# Fitting a nanobody to a hydrophobic patch with a charged rim

A site that mixes greasy and charged side chains poses a double problem: a binder must shield the hydrocarbon from water while leaving each charge either solvated or paired. The target here, an ABC transporter domain-containing protein from Alphaproteobacteria, presents such a site. Its helices and loops expose leucine, valine and aromatic side chains beside lysine, arginine and glutamate.

Target sequence: MQVNYGPVIAVKKVDLFVNQGETVVLLGANGAGKSSTLLSIAGVANKLLGKVEFSGKDITKFSPEKILTLGIATVPENRDIFPDLSVKENLVLGGYINRKKNNILQDTIEEVYNLFPILSERNSQVAGTLSGGEQQMLAIGRALMSKPKILLLDEPSLGLAPTIVEKIYEHIEQLKKDTNLTILLVEQHAMKALSIADRVYFLRLGEIVSSGKASDLKEKTDFKKIYFGE

Starting nanobody (VHH) sequence: QVQLQESGGGLVQAGGSLRLSCAASGSIDILIAMGWYRQAPGKEREFVATIIINGDTEYADSVKGRFTISRDNAKNTVYLQMNSLKPEDTAVYYCAVDLYGGLTDSDEPDYWGQGTQVTVSS

The predicted pose of the binder on its target:
Amino acid sequence: MQVNYGPVIAVKKVDLFVNQGETVVLLGANGAGKSSTLLSIAGVANKLLGKVEFSGKDITKFSPEKILTLGIATVPENRDIFPDLSVKENLVLGGYINRKKNNILQDTIEEVYNLFPILSERNSQVAGTLSGGEQQMLAIGRALMSKPKILLLDEPSLGLAPTIVEKIYEHIEQLKKDTNLTILLVEQHAMKALSIADRVYFLRLGEIVSSGKASDLKEKTDFKKIYFGE
Amino acid sequence: QVQLQESGGGLVQAGGSLRLSCAASGSIDILIAMGWYRQAPGKEREFVATIIINGDTEYADSVKGRFTISRDNAKNTVYLQMNSLKPEDTAVYYCAVDLYGGLTDSDEPDYWGQGTQVTVSS
Repeated sequence: MQVNYGPVIAVKKVDLFVNQGETVVLLGANGAGKSSTLLSIAGVANKLLGKVEFSGKDITKFSPEKILTLGIATVPENRDIFPDLSVKENLVLGGYINRKKNNILQDTIEEVYNLFPILSERNSQVAGTLSGGEQQMLAIGRALMSKPKILLLDEPSLGLAPTIVEKIYEHIEQLKKDTNLTILLVEQHAMKALSIADRVYFLRLGEIVSSGKASDLKEKTDFKKIYFGE
Repeated sequence: QVQLQESGGGLVQAGGSLRLSCAASGSIDILIAMGWYRQAPGKEREFVATIIINGDTEYADSVKGRFTISRDNAKNTVYLQMNSLKPEDTAVYYCAVDLYGGLTDSDEPDYWGQGTQVTVSS
């Protein structure tokens, strides 16, 4: 999969790919183009001159609904849960794309409950009354209800206390181990994201300035120099 | 195990308004989609409008701008406000629900109401 980011000119300067079963992390400061990159893949953002390919198909002009049908699910920065609906109602809506397939809904919701037991415990609770960390788990769980081939995560640690960030990343790590799910994750400051990554891209002002295997970067890192552009 | 009770039908002159209601009761776990179909004499049943539990709506082209669907999730009740009624809107209006999916797909709704008559005279 390739994504080009930004307005007319900057779109051509962000080239990245994600292999099946791989966890790729896109790191960058606020305003570097992280969310625009994810939203372009999801079909929400305008892609002026860029191209997005999925499994060899050009999906650049596909609608968000079509992209979700292909198996590309997104957890946006704002989480976009339905705060007036219950946890279970949010999860069932996440499975809407598969609504005509017998028994998939029940099996999938049980898989999500196993990954996030708190969602099972609070399945009848109104989602708006959950803590921020629990709402983040619900947002991820809802995206998983579509049984995606690739999961796009937009700053999953945003606005969460460090101990809650650790729990969120423990759940993402377990998801990666249990399902071999393909993940593209964007973050600003989360060193914990590097611990689960296979490959990392560093994004600055709409351009990729560095990339590599996460294991190599941990060992040799001018990490702050690359990330903050010294 | 879900029962649907329509109300609000009747006779109205062209240009008038009616408001239909449909309450769902019984063993309801989740009620994702609620909506309305209609059947005029000698015609096949046709889609009118639907509303999803999250508030998303869809309308048949023939009623857009004249009909408004809404729902009260706490009461499991759907409403159809019908304005600027025309004689061609005359039909039996059926409430329909789908527990886990949408109404406008090719599959049948999970449950149907018994219908309420709407008659628009010229």

Every structure and every change in binding below is computed rather than measured. Residues are numbered sequentially along each chain, without an antibody numbering scheme. Each set of mutations is made in the best binder so far, called the working design.

## 1. Asp29Asn, Asn54Asp and Gly101Ser

The mutations span the binder's three binding loops. Asp29 in CDR1 forms a salt bridge with target Lys88, Asn54 in CDR2 rests against target Phe82 and Leu93, and Gly101 in CDR3 grazes target Tyr96 and Arg99.

The predicted verdict on binding is much worse, and the starting design stays. No reliable pose emerges. Plausibly, removing a salt bridge and placing a carboxylate against hydrocarbon are both costly, but their effects cannot be separated.

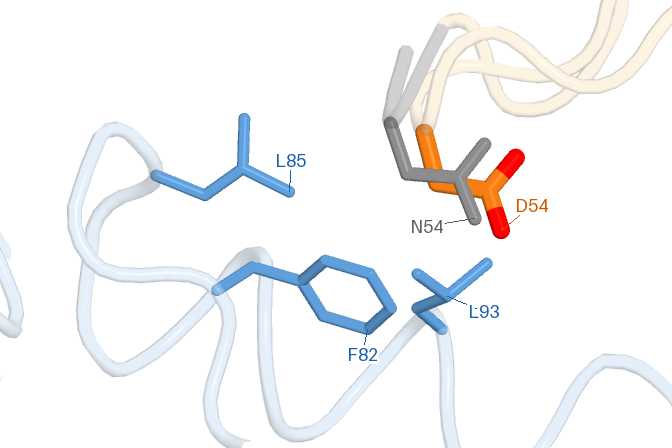
Asn54Asp is shown near target Phe82, Leu85 and Leu93, with the old side chain gray, the new one orange and target residues blue. These views use one predicted model apiece and draw its polar contacts as dashes; the discussion ignores those that don't recur across predictions.

## 2. Asp29Thr, Ile53Leu and Tyr100Trp

Binder Asp29 pairs with target Lys88, Ile53 covers target Leu85, Glu89 and Leu93, and Tyr100 leans on target Leu105.

Following these mutations, the complex shows severely impaired predicted binding, and all are discarded. The binder cannot be placed with confidence. Threonine cannot keep the ion pair and the other mutations reshape packing side chains, so any of them could be responsible.

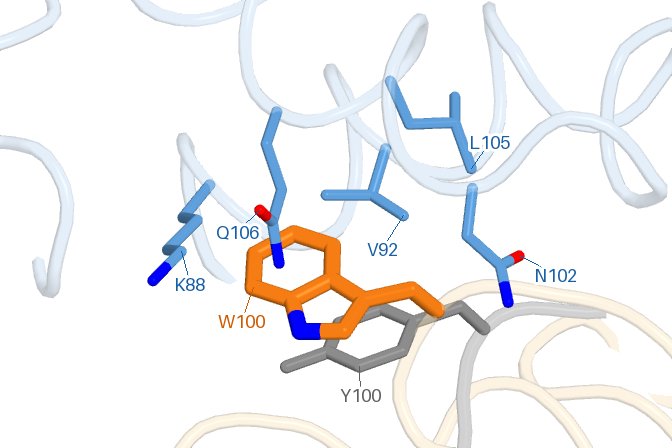
Tyr100Trp is shown with target Lys88, Val92, Leu105 and Gln106.

## 3. Ile32Gln

Binder Ile32, in CDR1, lies against target Val92, Leu93 and Tyr96.

The model estimates that Ile32Gln leaves binding about the same, so isoleucine stays. Glutamine keeps only the Tyr96 contact, and binder Asp105 loses its salt bridge with target Arg99. The contacts do not explain why these losses cost so little.

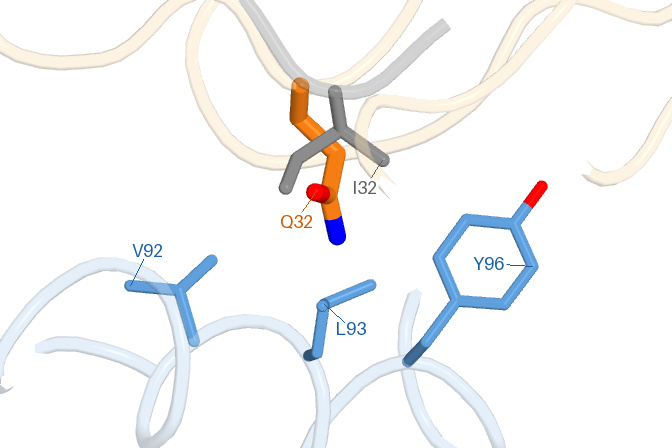
Ile32Gln is shown beside target Val92, Leu93 and Tyr96.

## 4. Gly101Val, Thr104Asn and Asp105Ser

In the binder's CDR3, Gly101 brushes target Tyr96 and Arg99, Thr104 has no consistent partner, and Asp105 forms a salt bridge with target Arg99.

In the prediction, this mutant looks like an improvement, and it becomes the working design. The new residues make only glancing contacts: Val101 with target Arg99 and Asn103, and Asn104 and Ser105 with target Lys100. Elsewhere, binder Tyr100 gains packing against target Val92, binder Gly102 forms a backbone-to-backbone hydrogen bond with target Arg99, and the backbone of binder Glu108 bonds to target Lys100. Together the mutations may settle the loop into a shape that outweighs the lost salt bridge.

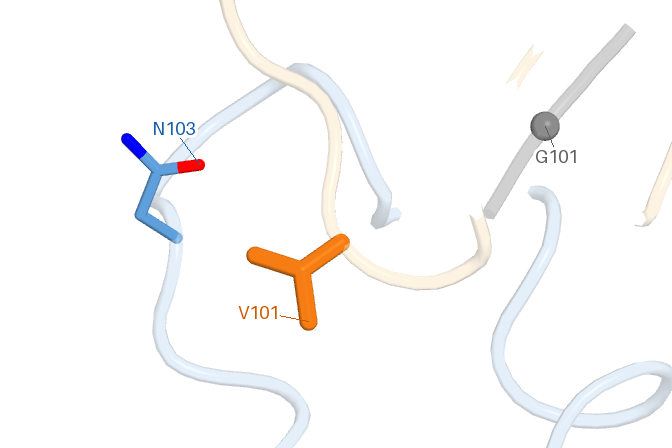
Gly101Val is shown near target Asn103, with the old binder laid onto the new pose.

## 5. Ile30Asp, Ile53Leu and Tyr100Val

Binder Ile30 sits on target Lys88, Glu89 and Val92, and Ile53 on target Leu85, Glu89 and Leu93. Binder Tyr100 contacts target Val92 and Leu105 and hydrogen-bonds to the latter's backbone.

If tested, this design is expected to fall far behind the working design, so it is dropped. It yields no trustworthy pose. Burying an aspartate near target Glu89 and removing the tyrosine ring are both plausible causes, though neither is isolated.

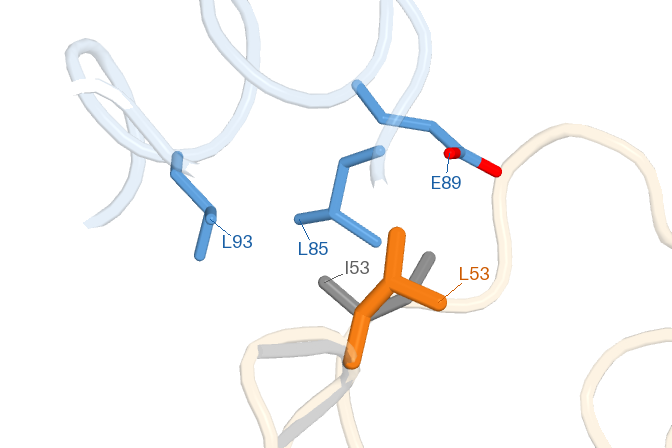
Ile53Leu is shown with target Leu85, Glu89 and Leu93, the variant laid onto the earlier design's pose.

## 6. Ile32Leu and Asn54Ile

Binder Ile32 meets target Val92, Leu93 and Tyr96, while binder Asn54 meets target Phe82 and Leu93.

The computed verdict is a large loss of binding, and the working design stands. With no dependable pose, the cause is uncertain. Both new side chains are hydrophobic, which suggests that matching the patch's greasiness is insufficient without matching its shape.

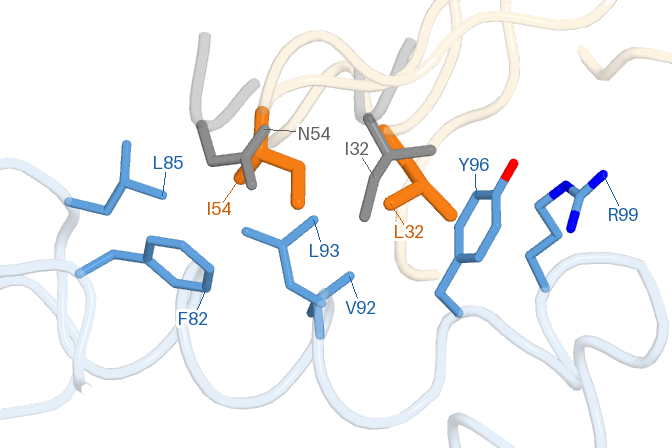
Ile32Leu and Asn54Ile are shown with target Phe82, Val92, Leu93 and Tyr96.

## 7. Asn54Tyr

This mutation puts an aromatic ring in place of the binder's small amide beside target Phe82 and Leu93.

Following Asn54Tyr, modelled binding is greatly impaired, and asparagine is retained. No convincing pose is found. The ring may be too large for the space, and the earlier designs carrying aspartate or isoleucine are consistent with a preference for a compact, neutral, polar residue.

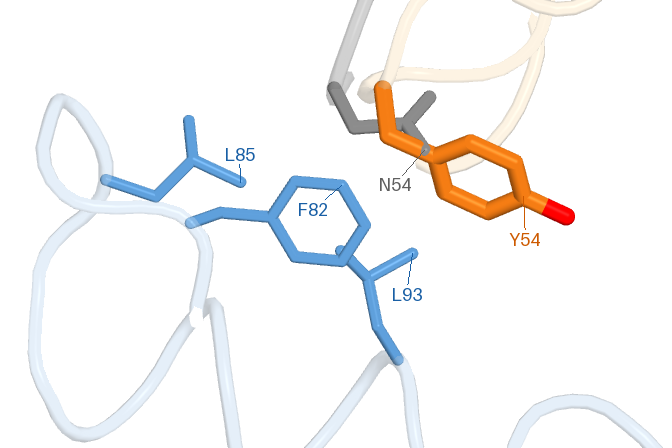
Asn54Tyr is shown beside target Phe82, Leu85 and Leu93.

## 8. Ile52Leu and Ser106Thr

Binder Ile52, in CDR2, packs against target Tyr96, and Ser106, in CDR3, skims target Lys100.

The model estimates that the pair boosts binding, and both mutations enter the working design. Leu52 reaches target Leu93 as well as Tyr96, whereas Thr106 makes no lasting contact. Binder Asp98 gains a hydrogen bond to target Tyr96 but loses its salt bridge with target Lys100. Binder Tyr100 adds packing against target Lys88, and the backbone bond between binder Gly102 and target Arg99 disappears. Broader coverage of the patch by leucine is a reasonable explanation, although threonine may contribute through loop shape.

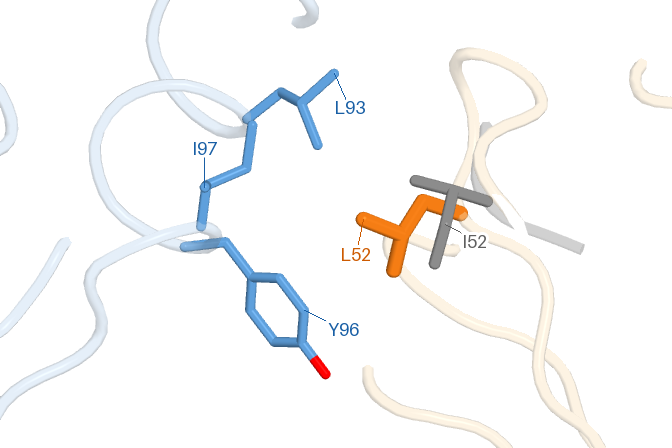
Ile52Leu is shown with target Leu93, Tyr96 and Ile97.

## 9. Asn104Gln

Binder Asn104, in CDR3, now lightly touches target Arg99. Glutamine lengthens it by a methylene group.

The Asn104Gln mutant looks like a step forward in predicted binding and becomes the working design. Gln104 only brushes target Arg99 and Lys100, but binder Asp110 gains a salt bridge with that arginine. The benefit may therefore be indirect, arising from a shift in the loop.

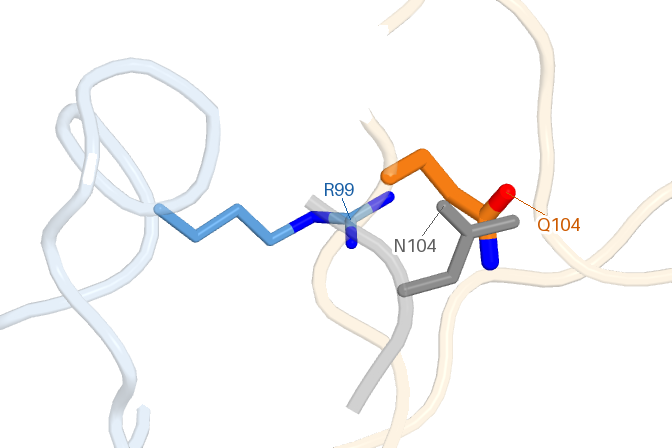
Asn104Gln is shown near target Arg99.

## 10. Ile32Phe

In the working design, binder Ile32 rests on target Val92 and Tyr96.

If Ile32Phe is tested, the prediction puts it far behind the working design, so isoleucine remains. No reliable pose is obtained. Since flexible glutamine was tolerated in an earlier background, the rigid, broad ring probably crowds this position.

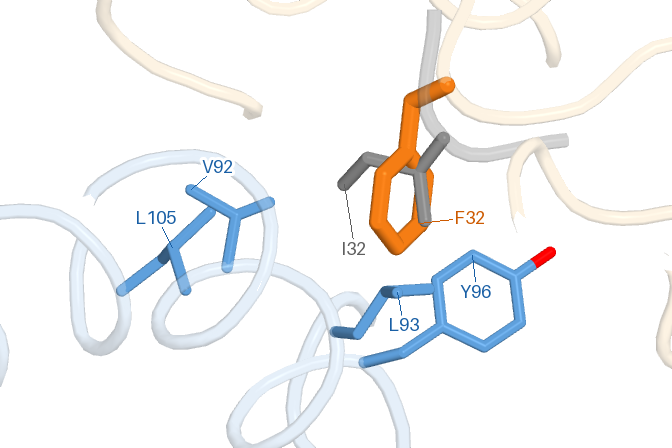
Ile32Phe is shown among target Val92, Leu93, Tyr96 and Leu105.

## 11. Asp29Val, Ile32Val and Tyr100Phe

Binder Asp29 pairs with target Lys88, Ile32 contacts target Val92 and Tyr96, and Tyr100 spans target Lys88, Val92, Leu105 and Gln106.

The predicted verdict is much weaker binding, and none of the mutations is kept. Val29 has no steady partner, and Val32 retains only target Tyr96. Phe100 gives up target Lys88 and picks up Ile109, keeping the other contacts. Losing both the ion pair and the ring's packing at Lys88 is a likely cost, but the smaller residue at binder position 32 may also matter.

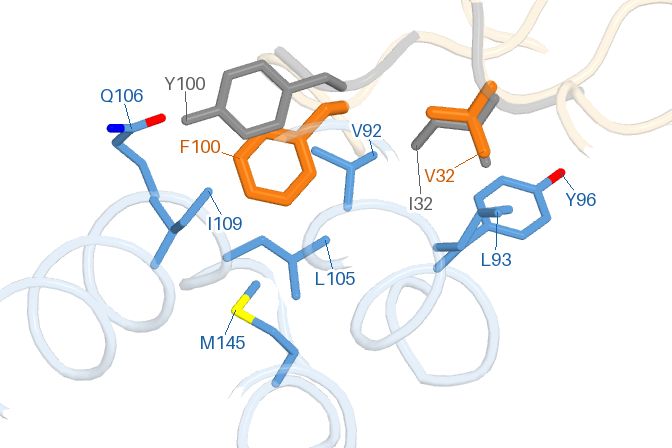
Tyr100Phe and Ile32Val are shown with target Val92, Tyr96, Leu105, Gln106 and Ile109.

## 12. Ile32Leu

Binder Ile32, lying against target Val92 and Tyr96, is replaced by its isomer, this time with no accompanying mutation.

Following Ile32Leu, the complex shows sharply reduced computed binding, and the mutation is rejected. Leucine reaches target Val92, Leu93, Tyr96 and Arg99, and binder Asp110 gains a salt bridge with target Lys100. However, target Tyr96 loses its packing with binder Ala33 and Asp98, along with its hydrogen bond to the latter. Moving the side-chain branch outward seems to disturb how this tyrosine is held. A residue can thus gain contacts at its neighbors' expense.

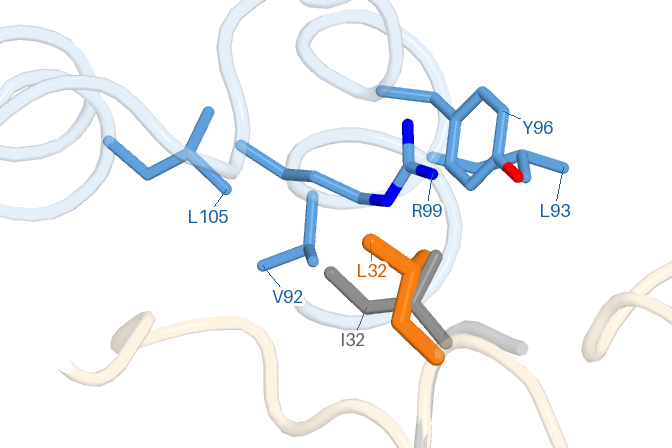
Ile32Leu is shown with target Val92, Leu93, Tyr96 and Arg99.

## 13. Ile53Leu and Leu103Thr

Binder Ile53 covers target Leu85, Glu89 and Leu93, while Leu103, in CDR3, grazes target Arg99.

The model estimates that the pair diminishes binding, so the working design is unchanged. Leu53 keeps the same partners, Thr103 has no stable contact, and binder Leu52 loses its hold on target Leu93. Leucine at position 53 may disturb its neighbor, but it is never tried alone, and threonine could share the blame.

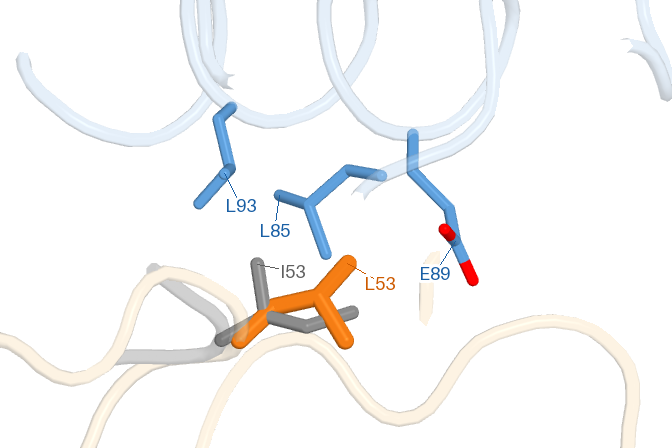
Ile53Leu is shown against target Leu85, Glu89 and Leu93.

## 14. Leu99Lys

Binder Leu99, in CDR3, makes only marginal contact with target Arg99.

In the prediction, the Leu99Lys mutant looks like a large step backward, and leucine stays. Lysine finds no steady partner, binder Ala33 loses its packing against target Tyr96, and binder Asp98 loses packing against target Tyr96 and Arg99. Leucine may support the loop's shape, or a positive charge may be unwelcome near the target's basic rim.

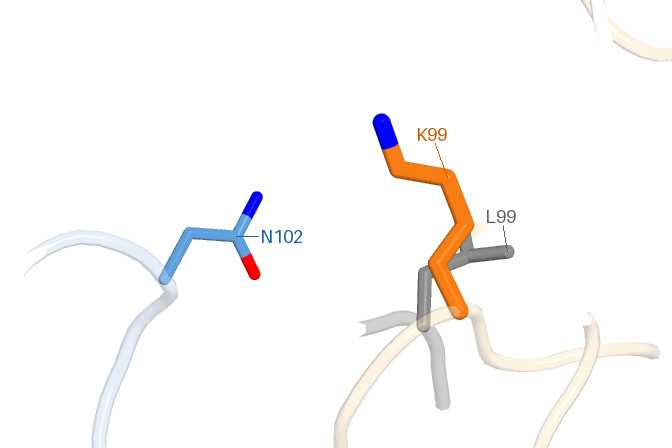
Leu99Lys is shown near target Asn102.

## What the target asks of a binder

The best design overall is design 9, which carries Ile52Leu, Gly101Val, Thr104Gln, Asp105Ser and Ser106Thr. It is predicted to bind far better than the start, with moderate confidence in the modelled interface.

Final sequence: QVQLQESGGGLVQAGGSLRLSCAASGSIDILIAMGWYRQAPGKEREFVATILINGDTEYADSVKGRFTISRDNAKNTVYLQMNSLKPEDTAVYYCAVDLYVGLQSTDEPDYWGQGTQVTVSS

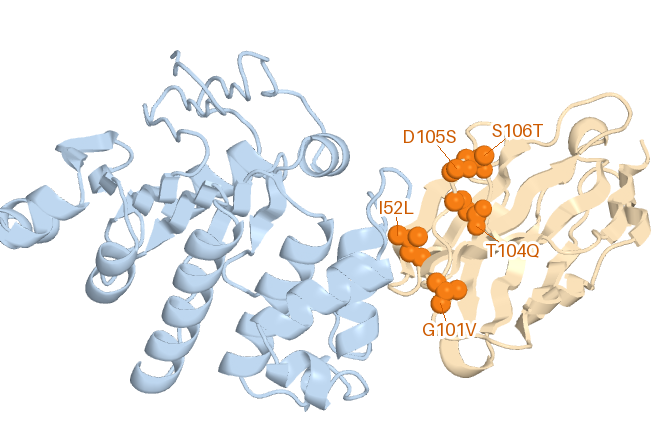
The final complex is shown with the target pale blue, the binder pale orange and the side chains that differ from the start as orange spheres.

The predictions favor closely fitted aliphatic side chains over target Leu85, Val92, Leu93 and Tyr96, supplied by binder Ile30, Ile32, Leu52 and Ile53. They also favor compact Asn54 beside target Phe82, and Tyr100 stretching from target Lys88 to Leu105 and Gln106. Target Tyr96 appears central, enclosed with help from binder Ala33 and hydrogen-bonded to binder Asp98.

At the rim, the favored partners are acidic: binder Asp29 for target Lys88, and binder Asp98 and Asp110 for target Arg99. The evidence for binder positions 29, 30, 52, 53 and 100 comes only from combined mutations and is correspondingly less certain.

The predictions disfavor leucine or phenylalanine at binder position 32, tyrosine at 54 and lysine at 99, as well as combinations that remove Asp29 or put a carboxylate on the hydrophobic patch. Most retained mutations lie in CDR3 and make little contact themselves, which suggests preserving the fitted core while adjusting the loop around it.